# Workshop: Substitutions in a Nanobody Against a C-Terminal Sorting Domain Protein

The target is a secretion system C-terminal sorting domain-containing protein from the FCB group.

Target sequence: MCGGENTNATNDYLDGNSSDLFTLKNNYPNPFNPTTTISFSLTAKDAKDAKITIYNLKGQKIKTFSNLQINKSPNQQIIWNGTDENNQPVSSGIYFYKLEAGNKSSQTRKMLLLK

Starting nanobody, numbered like the target sequentially along its chain: QVQLQESGGGLVQAGGSLRLSCKASGIILSRLTNTWYRQAPGKERELVALISPAGIIFTVDSVKGRFTISRDNVQNTVYLEMNNLKPEDTAVYYCNALDMRRRVEYWGQGTQVTVSS

Structure prediction before any mutation:
Amino acid sequence: MCGGENTNATNDYLDGNSSDLFTLKNNYPNPFNPTTTISFSLTAKDAKDAKITIYNLKGQKIKTFSNLQINKSPNQQIIWNGTDENNQPVSSGIYFYKLEAGNKSSQTRKMLLLK
Amino acid sequence: QVQLQESGGGLVQAGGSLRLSCKASGIILSRLTNTWYRQAPGKERELVALISPAGIIFTVDSVKGRFTISRDNVQNTVYLEMNNLKPEDTAVYYCNALDMRRRVEYWGQGTQVTVSS
């Protein structure tokens, strides 16, 4: 029996069964206040230039996560605490995030910060 | 009951144009965040464009300058004007409405867009 099983595990099982190692997943929790986890997968090749950028509704960059640490684990994560580059809290609202590495780009995903 | 009904999809040659419509009933779109998503075969659904209640528009880089989201509040309809279409735009396009206060999303059934080379 796997420890830590919870009632939301079914959402993980509905993810596409993709072998693509350049992926960006939905944040969890969503909505969040003020902290959410963004999961992704990268190869070591892609990781050198990889970044995750958070944008506000107007398309302005709020925060960039660079130097993403690539362990051998497929479950790489960053944690966003709802702050901008100056560590100042941002307002409630819709935010977007995207993973980029070299000439590769993930889809842009939407997340909802509700304080 | 809430319904979102997409229309306007079809087959078009590369370089062509389509206008998608999403008519809502049971909700007032101008009070909600309205989003177009698309899903190509074998790929995850992805965000394309969004319009907020205040009329602020966000469009993803891959379609910026080619696609325009708009809303007609009298008709309770959101549009996606798609110009200079490319084969990579081939997908099922979904209309979405988000009620941020109630934390509820509504989805349409989708409309197929196929762009031939």

Every structure and every outcome here is computed by a prediction model, not measured, and real binding may differ.

## Trial 1: positions 56, 58 and 100

Characterise the effect of Ile56→Ala + Phe58→Met + Met100→Ile on binding to the target.

Predicted binding suffers badly, and the starting design remains the parent, the best design so far. In the parent, CDR2 residues Ile56 and Phe58 cover the target's Leu57, Lys58, Gly59, Phe96 and Thr108, while Met100 in CDR3 rests on Gly93, Ile94 and Leu112. The model finds no reliable placement for the variant. Lost hydrophobic bulk in CDR2 may contribute, but the trio cannot be untangled here.

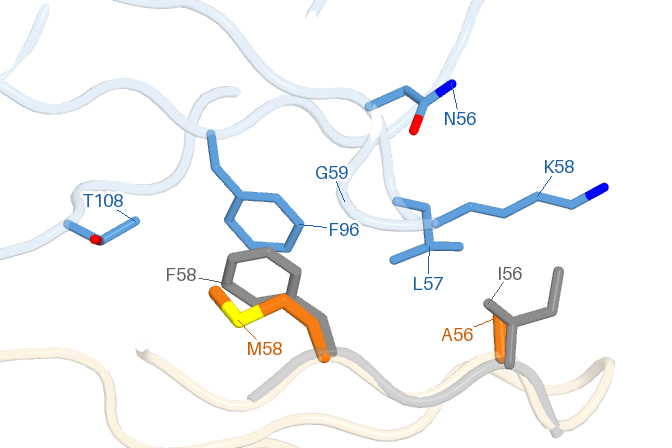
Ile56→Ala and Phe58→Met laid onto the earlier pose, with old side chains gray, new ones orange and target residues Leu57, Lys58, Gly59, Phe96 and Thr108 blue. Only one of the repeated predictions is pictured each time, with dashes for its possible hydrogen bonds; a bond that most other predictions lack is treated as absent in the text.

## Trial 2: positions 33, 100 and 105

Does the Thr33→Ser + Met100→Thr + Glu105→Arg variant retain less affinity for the target than the parent?

Yes, far less is predicted, so the parent stands. Thr33 in CDR1 and Met100 in CDR3 both contact the target's Ile94, and Glu105 in CDR3 forms a salt bridge with the target's Lys110. The variant's pose is not trustworthy. Arg105 would set positive charge against positive charge, a plausible handicap, though the three changes are not separated.

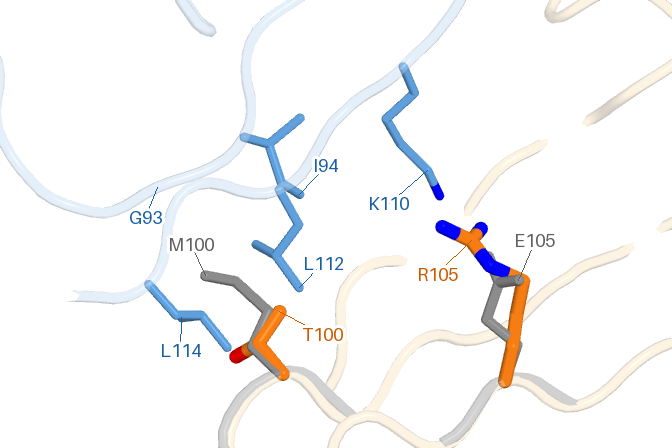
Met100→Thr and Glu105→Arg laid onto the earlier pose, near target residues Ile94, Lys110 and Leu112.

## Trial 3: position 55

Is the Gly55→Arg variant a weaker or stronger partner for the target?

Apparently neither: the model ranks it about level, and the parent is kept. Gly55 lies in CDR2 but has no lasting contact with the target, and Arg55 finds none either. A long, charged side chain probably changes little here because it meets nothing on the target.

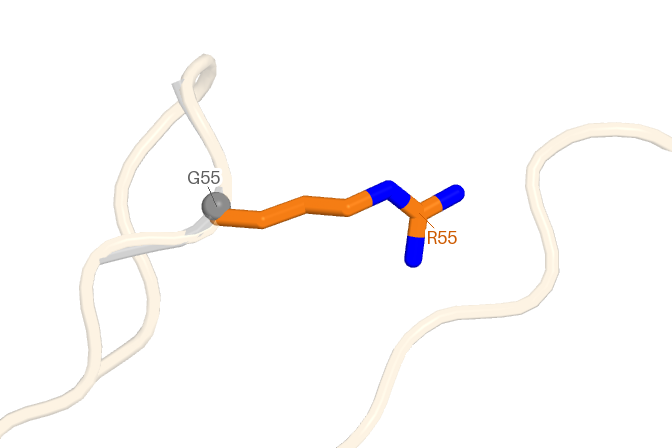
Gly55→Arg, with the old binder laid onto the new pose; no target residue is close enough to be drawn.

## Trial 4: position 58

Characterise the effect of Phe58→Met on binding to the target.

Binding is predicted to suffer heavily, and the parent is unchanged. Phe58, in CDR2, packs against the target's Gly59, Phe96 and Thr108. With Met58 alone, the model loses its confident pose. Met is also hydrophobic, so greasiness by itself seems insufficient; the flat aromatic ring is probably what matters.

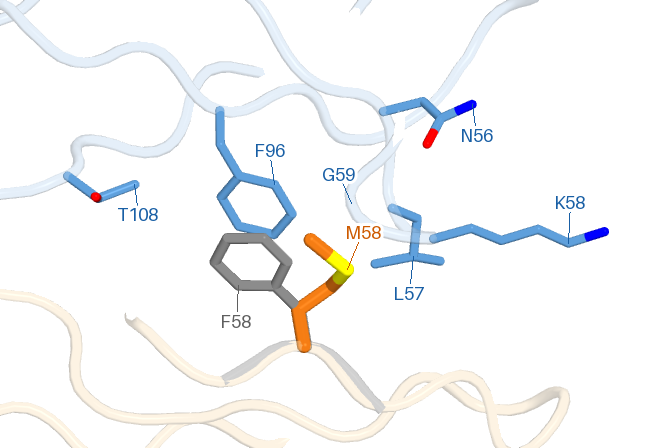
Phe58→Met laid onto the earlier pose, near target residues Gly59, Phe96 and Thr108.

## Trial 5: position 58 again

Does the Phe58→Glu variant retain less affinity for the target than the parent?

Yes, the model expects a large loss, and the parent carries on. The same aromatic contacts with the target's Gly59, Phe96 and Thr108 are at stake. Glu58 offers a negative charge where the parent has a ring, and no dependable pose results. A charged group is likely a poor match for a neighbour as hydrophobic as Phe96.

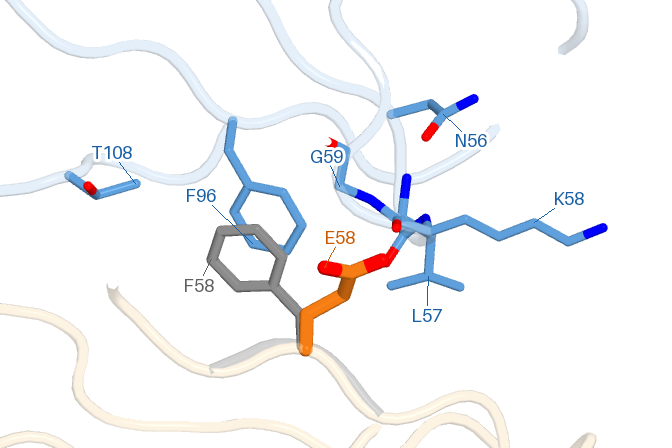
Phe58→Glu laid onto the earlier pose, near target residues Gly59, Phe96 and Thr108.

## Trial 6: position 35

Is the Thr35→Arg variant a weaker or stronger partner for the target?

Weaker by a wide margin, the model suggests, so the parent stays. Thr35, at the end of CDR1, makes only light contact with the target's Lys110. Arg35 is much larger and positively charged, and the predicted complex becomes unreliable. Repulsion between Arg35 and Lys110 is a reasonable suspect, with crowding another.

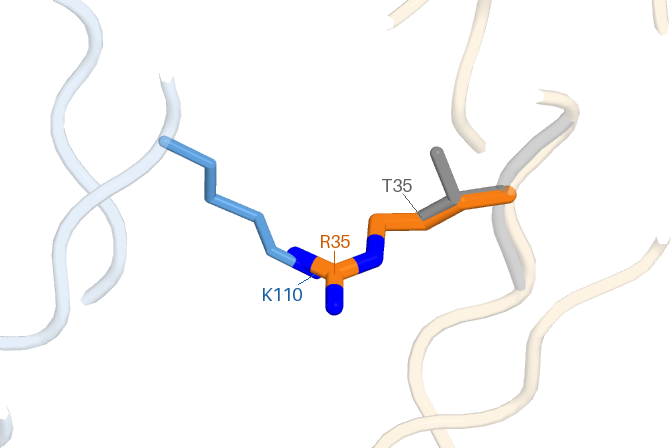
Thr35→Arg laid onto the earlier pose, near target residue Lys110.

## Trial 7: position 98

Characterise the effect of Leu98→Ala on binding to the target.

Predicted binding suffers greatly, and the parent is retained. Leu98, at the start of CDR3, only grazes the target's Ile94, Lys110 and Leu112. Ala98 is smaller and still hydrophobic, yet the model can no longer place the binder with confidence. Such slight contacts do not explain so large a drop.

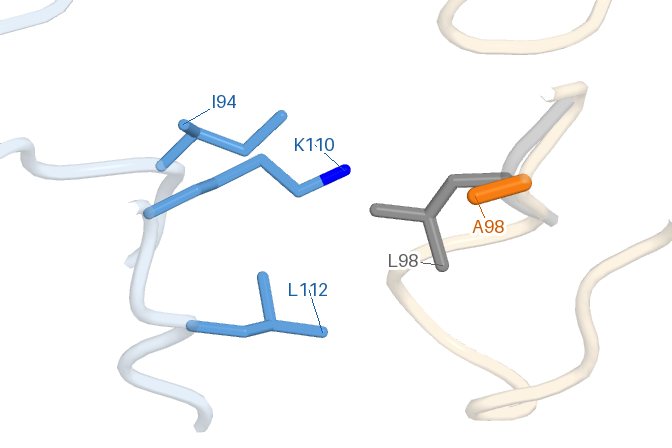
Leu98→Ala laid onto the earlier pose, near target residues Ile94, Lys110 and Leu112.

## Trial 8: position 103

Does the Arg103→Ser variant retain less affinity for the target than the parent?

Yes, much less by prediction, and the parent holds its place. Arg103, in CDR3, lies against the target's Pro31 and Leu114. Ser103 is short and uncharged, and no credible pose emerges. The likely cost is reach: Ser has too little side chain to cover the same surface.

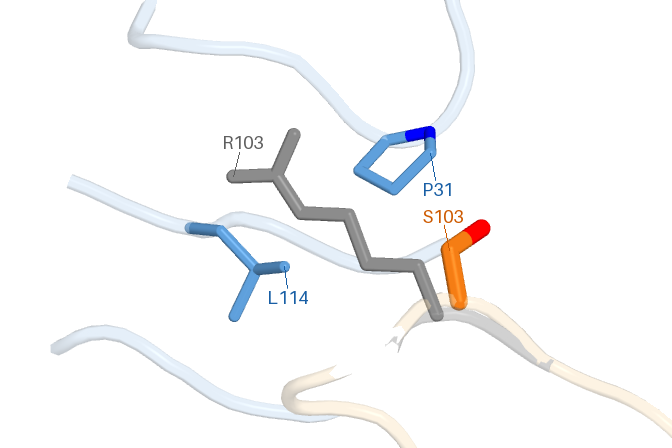
Arg103→Ser laid onto the earlier pose, near target residues Pro31 and Leu114.

## Trial 9: position 56

Is the Ile56→Glu variant a weaker or stronger partner for the target?

Stronger, the model indicates, and this variant becomes the new parent. Ile56 in CDR2 packs on the target's Leu57 and Lys58; Glu56 touches both only lightly. Nearby, Phe58 gains contact with Leu57, while Glu105 loses its salt bridge with Lys110. Glu56's negative charge may suit the positive Lys58, although no salt bridge is seen between them.

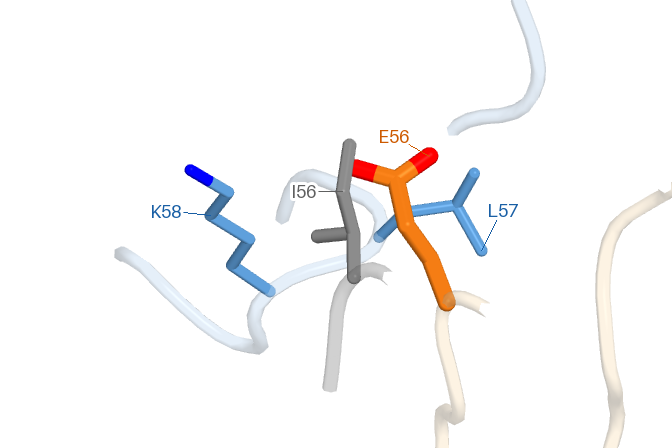
Ile56→Glu beside target residues Leu57 and Lys58.

## Trial 10: position 35

Characterise the effect of Thr35→Tyr on binding to the target.

Binding is expected to suffer severely, so the Glu56 design remains the parent. Thr35 still touches the target's Lys110 only lightly. Tyr35 keeps a hydroxyl group but adds a large ring, and the confident pose disappears. Since Tyr can still hydrogen-bond, excess size is the more likely problem.

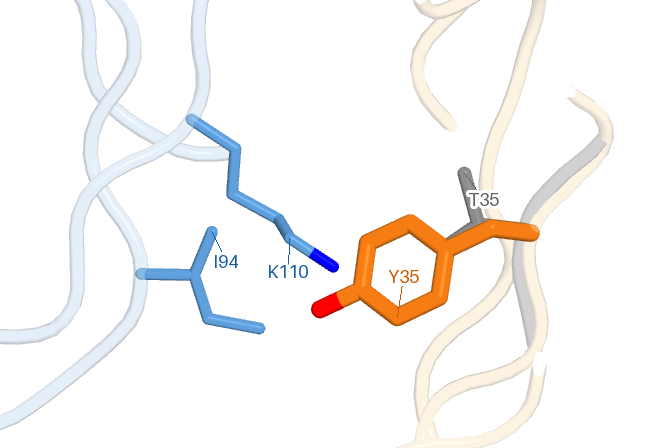
Thr35→Tyr laid onto the earlier pose, near target residues Ile94 and Lys110.

## Trial 11: position 100

Does the Met100→Val variant retain less affinity for the target than the parent?

No, it is predicted to retain about the same, and the parent is not replaced. Met100 in CDR3 packs on the target's Ile94 and Leu112; the shorter Val100 keeps Leu112 but gives up Ile94. Both side chains are hydrophobic, which probably helps this position tolerate the exchange.

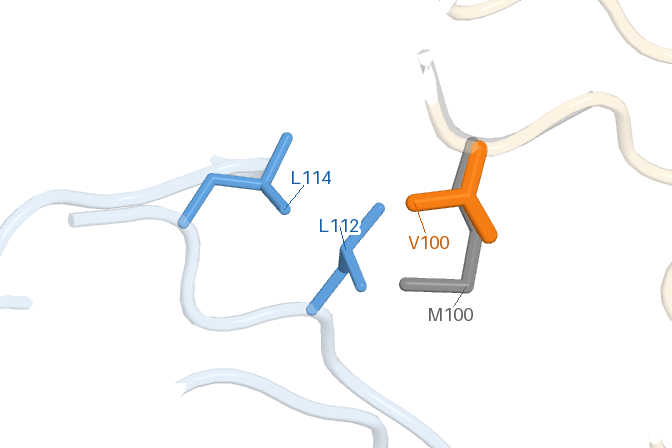
Met100→Val, with the old binder laid onto the new pose, near target residues Leu112 and Leu114.

## Trial 12: positions 33, 53 and 54

Is the Thr33→Val + Pro53→Arg + Ala54→Arg variant a weaker or stronger partner for the target?

Stronger, according to the model, and all three substitutions pass into the new parent. In CDR1, Val33 packs on the target's Ile94 just as Thr33 does. In CDR2, neither Arg53 nor Arg54 makes a lasting contact, like the residues they replace. Elsewhere, Glu105 regains its salt bridge with Lys110. Val33 may suit hydrophobic Ile94 better, but the gain cannot be assigned to any one change.

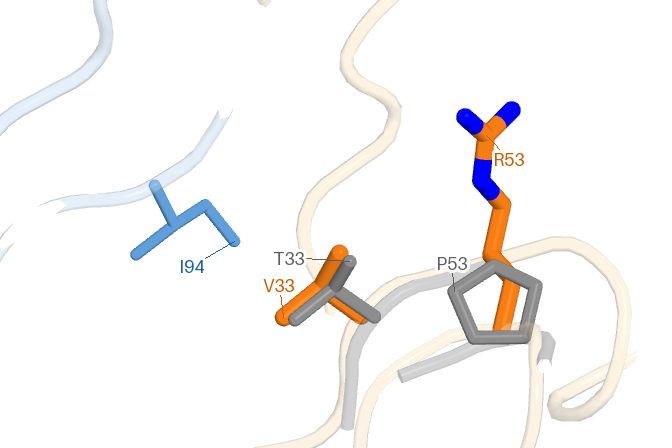
Thr33→Val and Pro53→Arg, with target residue Ile94.

## Trial 13: position 98

Characterise the effect of Leu98→Gly on binding to the target.

Predicted binding improves, and Gly98 joins the new parent. Leu98 only brushes the target's Lys110, and Gly98 has no steady contact at all. Around it, though, Thr35 now hydrogen-bonds to Lys110, and Met100 extends onto Lys110 and Met111; Glu105 again loses its salt bridge. Removing a bulky side chain may give these neighbours room. Ala98 fared badly in an earlier parent, so small size alone is not a dependable rule.

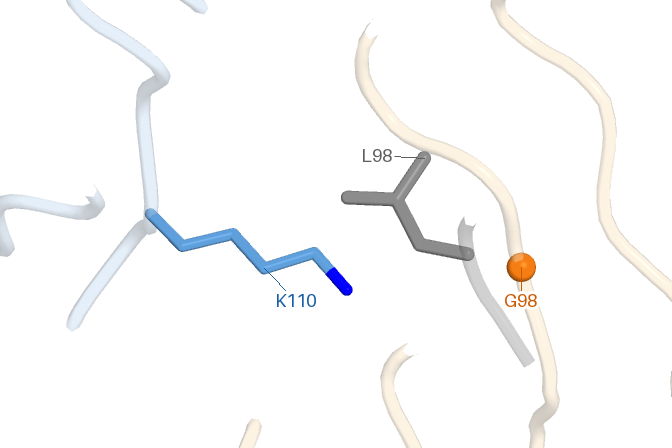
Leu98→Gly beside target residue Lys110.

## Trial 14: position 101

Does the Arg101→Lys variant retain less affinity for the target than the parent?

No, the model expects it to retain about as much, and the parent continues. Arg101 in CDR3 packs on the target's Leu114, and Lys101 does the same. Both side chains are long and positively charged, which likely makes them interchangeable here.

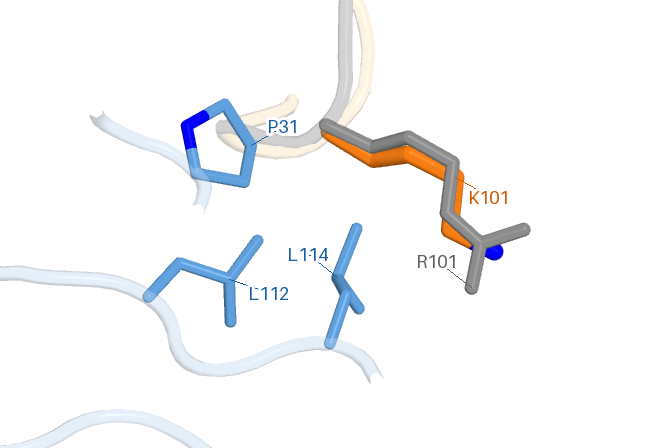
Arg101→Lys beside target residues Pro31, Leu112 and Leu114.

## Trial 15: position 103

Is the Arg103→Glu variant a weaker or stronger partner for the target?

Far weaker, by prediction, and the parent is kept. Arg103's side chain hydrogen-bonds to the backbone of the target's Asn30 and packs on Pro31; Glu103 holds on to neither. The whole pose shifts: Arg101 reaches Pro31, but Val33 leaves Ile94 and Glu44 drops its salt bridge with Arg109. Glu is shorter and oppositely charged, so it probably cannot stand in for Arg.

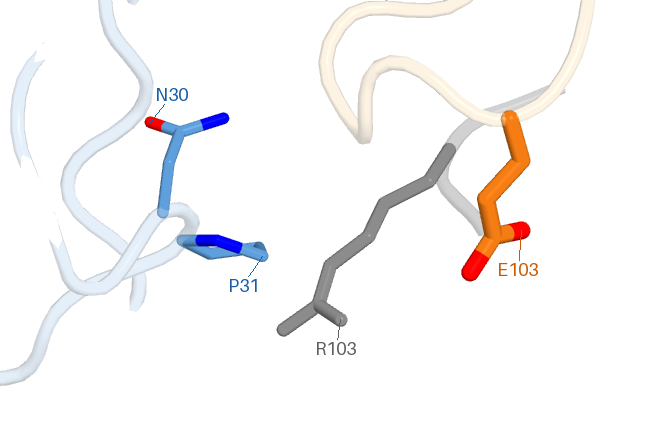
Arg103→Glu beside target residues Asn30 and Pro31.

## Trial 16: positions 35, 50 and 52

Characterise the effect of Thr35→Asn + Leu50→Ile + Ser52→Ile on binding to the target.

Binding is predicted to suffer sharply, and the parent is unchanged. Thr35 hydrogen-bonds to the target's Lys110, Leu50 in CDR2 packs on Phe96, and Ser52, also in CDR2, lightly touches Leu57. The variant has no dependable pose. Nothing here shows which substitution is responsible.

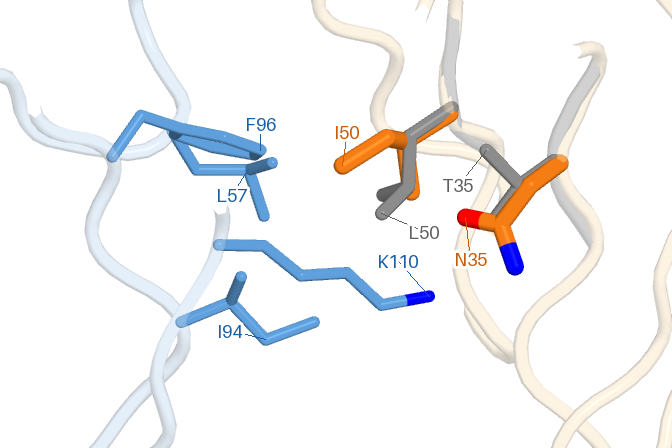
Thr35→Asn and Leu50→Ile laid onto the earlier pose, near target residues Phe96 and Lys110.

## Trial 17: positions 100, 101 and 103

Does the Met100→Asn + Arg101→Lys + Arg103→Tyr variant retain less affinity for the target than the parent?

Yes, far less in the model's estimate, so the parent stays. Met100 packs on the target's Ile94, Lys110, Met111 and Leu112, and Arg103 engages Asn30 and Pro31. Confidence in the pose collapses. Lys101 is neutral by itself, so suspicion falls on polar Asn100, uncharged Tyr103 or the combination.

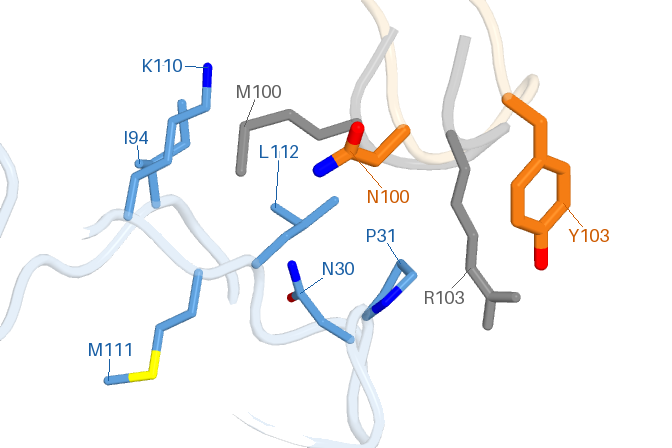
Met100→Asn and Arg103→Tyr laid onto the earlier pose, near target residues Asn30, Pro31, Ile94 and Leu112.

## Trial 18: position 35

Is the Thr35→Ile variant a weaker or stronger partner for the target?

Much weaker, it appears from the model, and the parent remains. Thr35 hydrogen-bonds to the target's Lys110. Ile35 has a purely hydrocarbon side chain that cannot make that bond, and the model no longer settles on a pose. The missing polar group is the likeliest reason.

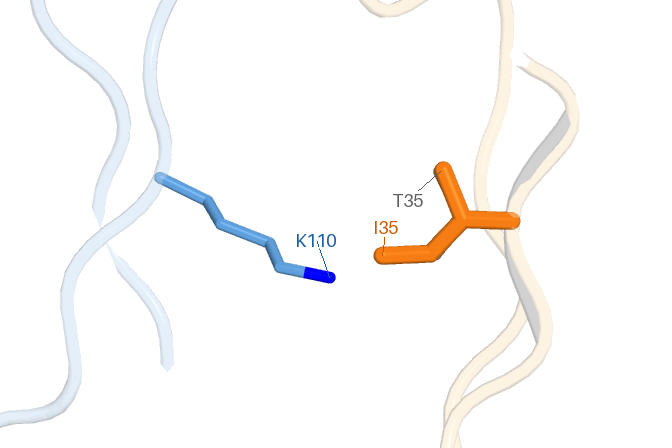
Thr35→Ile laid onto the earlier pose, near target residue Lys110.

## Trial 19: position 57

Characterise the effect of Ile57→Phe on binding to the target.

Predicted binding is essentially unaltered, and the parent is not displaced. Ile57 in CDR2 lightly touches the target's Leu57, and so does Phe57. The larger aromatic side chain gains no new contact, which fits the level result.

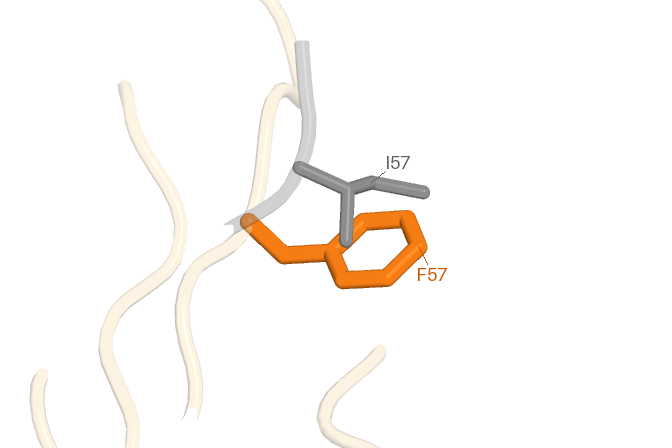
Ile57→Phe; no target residue is close enough to be drawn.

## The best design

The overall best is the parent from trial 13, carrying Thr33→Val, Pro53→Arg, Ala54→Arg, Ile56→Glu and Leu98→Gly. It is predicted to bind far better than the starting design.

Final sequence: QVQLQESGGGLVQAGGSLRLSCKASGIILSRLVNTWYRQAPGKERELVALISRRGEIFTVDSVKGRFTISRDNVQNTVYLEMNNLKPEDTAVYYCNAGDMRRRVEYWGQGTQVTVSS

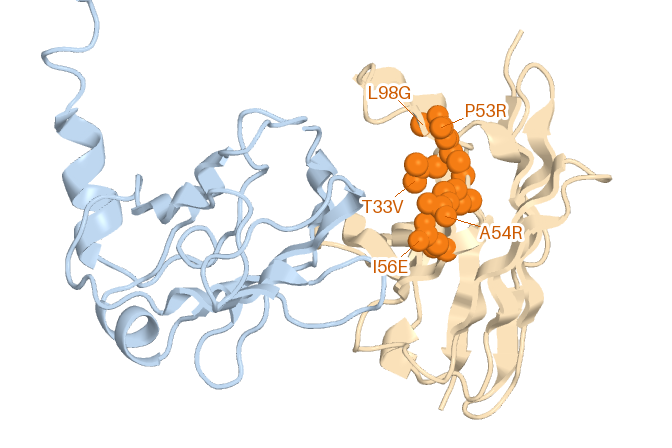
The whole final complex, with the target pale blue, the binder pale orange and the side chains that differ from the start as orange spheres.

## What this target wants from a binder

The predictions favor an aromatic residue at position 58, against the target's Leu57, Gly59, Phe96 and Thr108; Met and Glu both fail there. They favor keeping Thr35, small and polar, beside Lys110: Arg, Tyr and Ile each fail alone, and Asn fails in company.

In CDR3, Arg103 looks valuable for reaching Asn30 and Pro31, since Ser and Glu both do badly. Position 100 accepts Met or Val near Leu112, so a hydrophobic side chain is the safer choice; its polar replacements were tried only in combinations. Position 101 accepts Arg or Lys against Leu114.

Glu56 is favored near Leu57 and Lys58. Gly98 helps in the later design, though Ala98 hurts in the first, so that position deserves caution. Val33 packs well on Ile94, but its share of the gain is unproven, as is that of Arg53 and Arg54. The Glu105 salt bridge with Lys110 comes and goes as predictions improve, so it seems dispensable.

The final model also shows Glu44 paired with Arg109 and Asp61 with Lys98. Neither was tested, but keeping these opposite charges matched is sensible. Above all, avoid removing the ring at 58, enlarging 35 or shortening 103.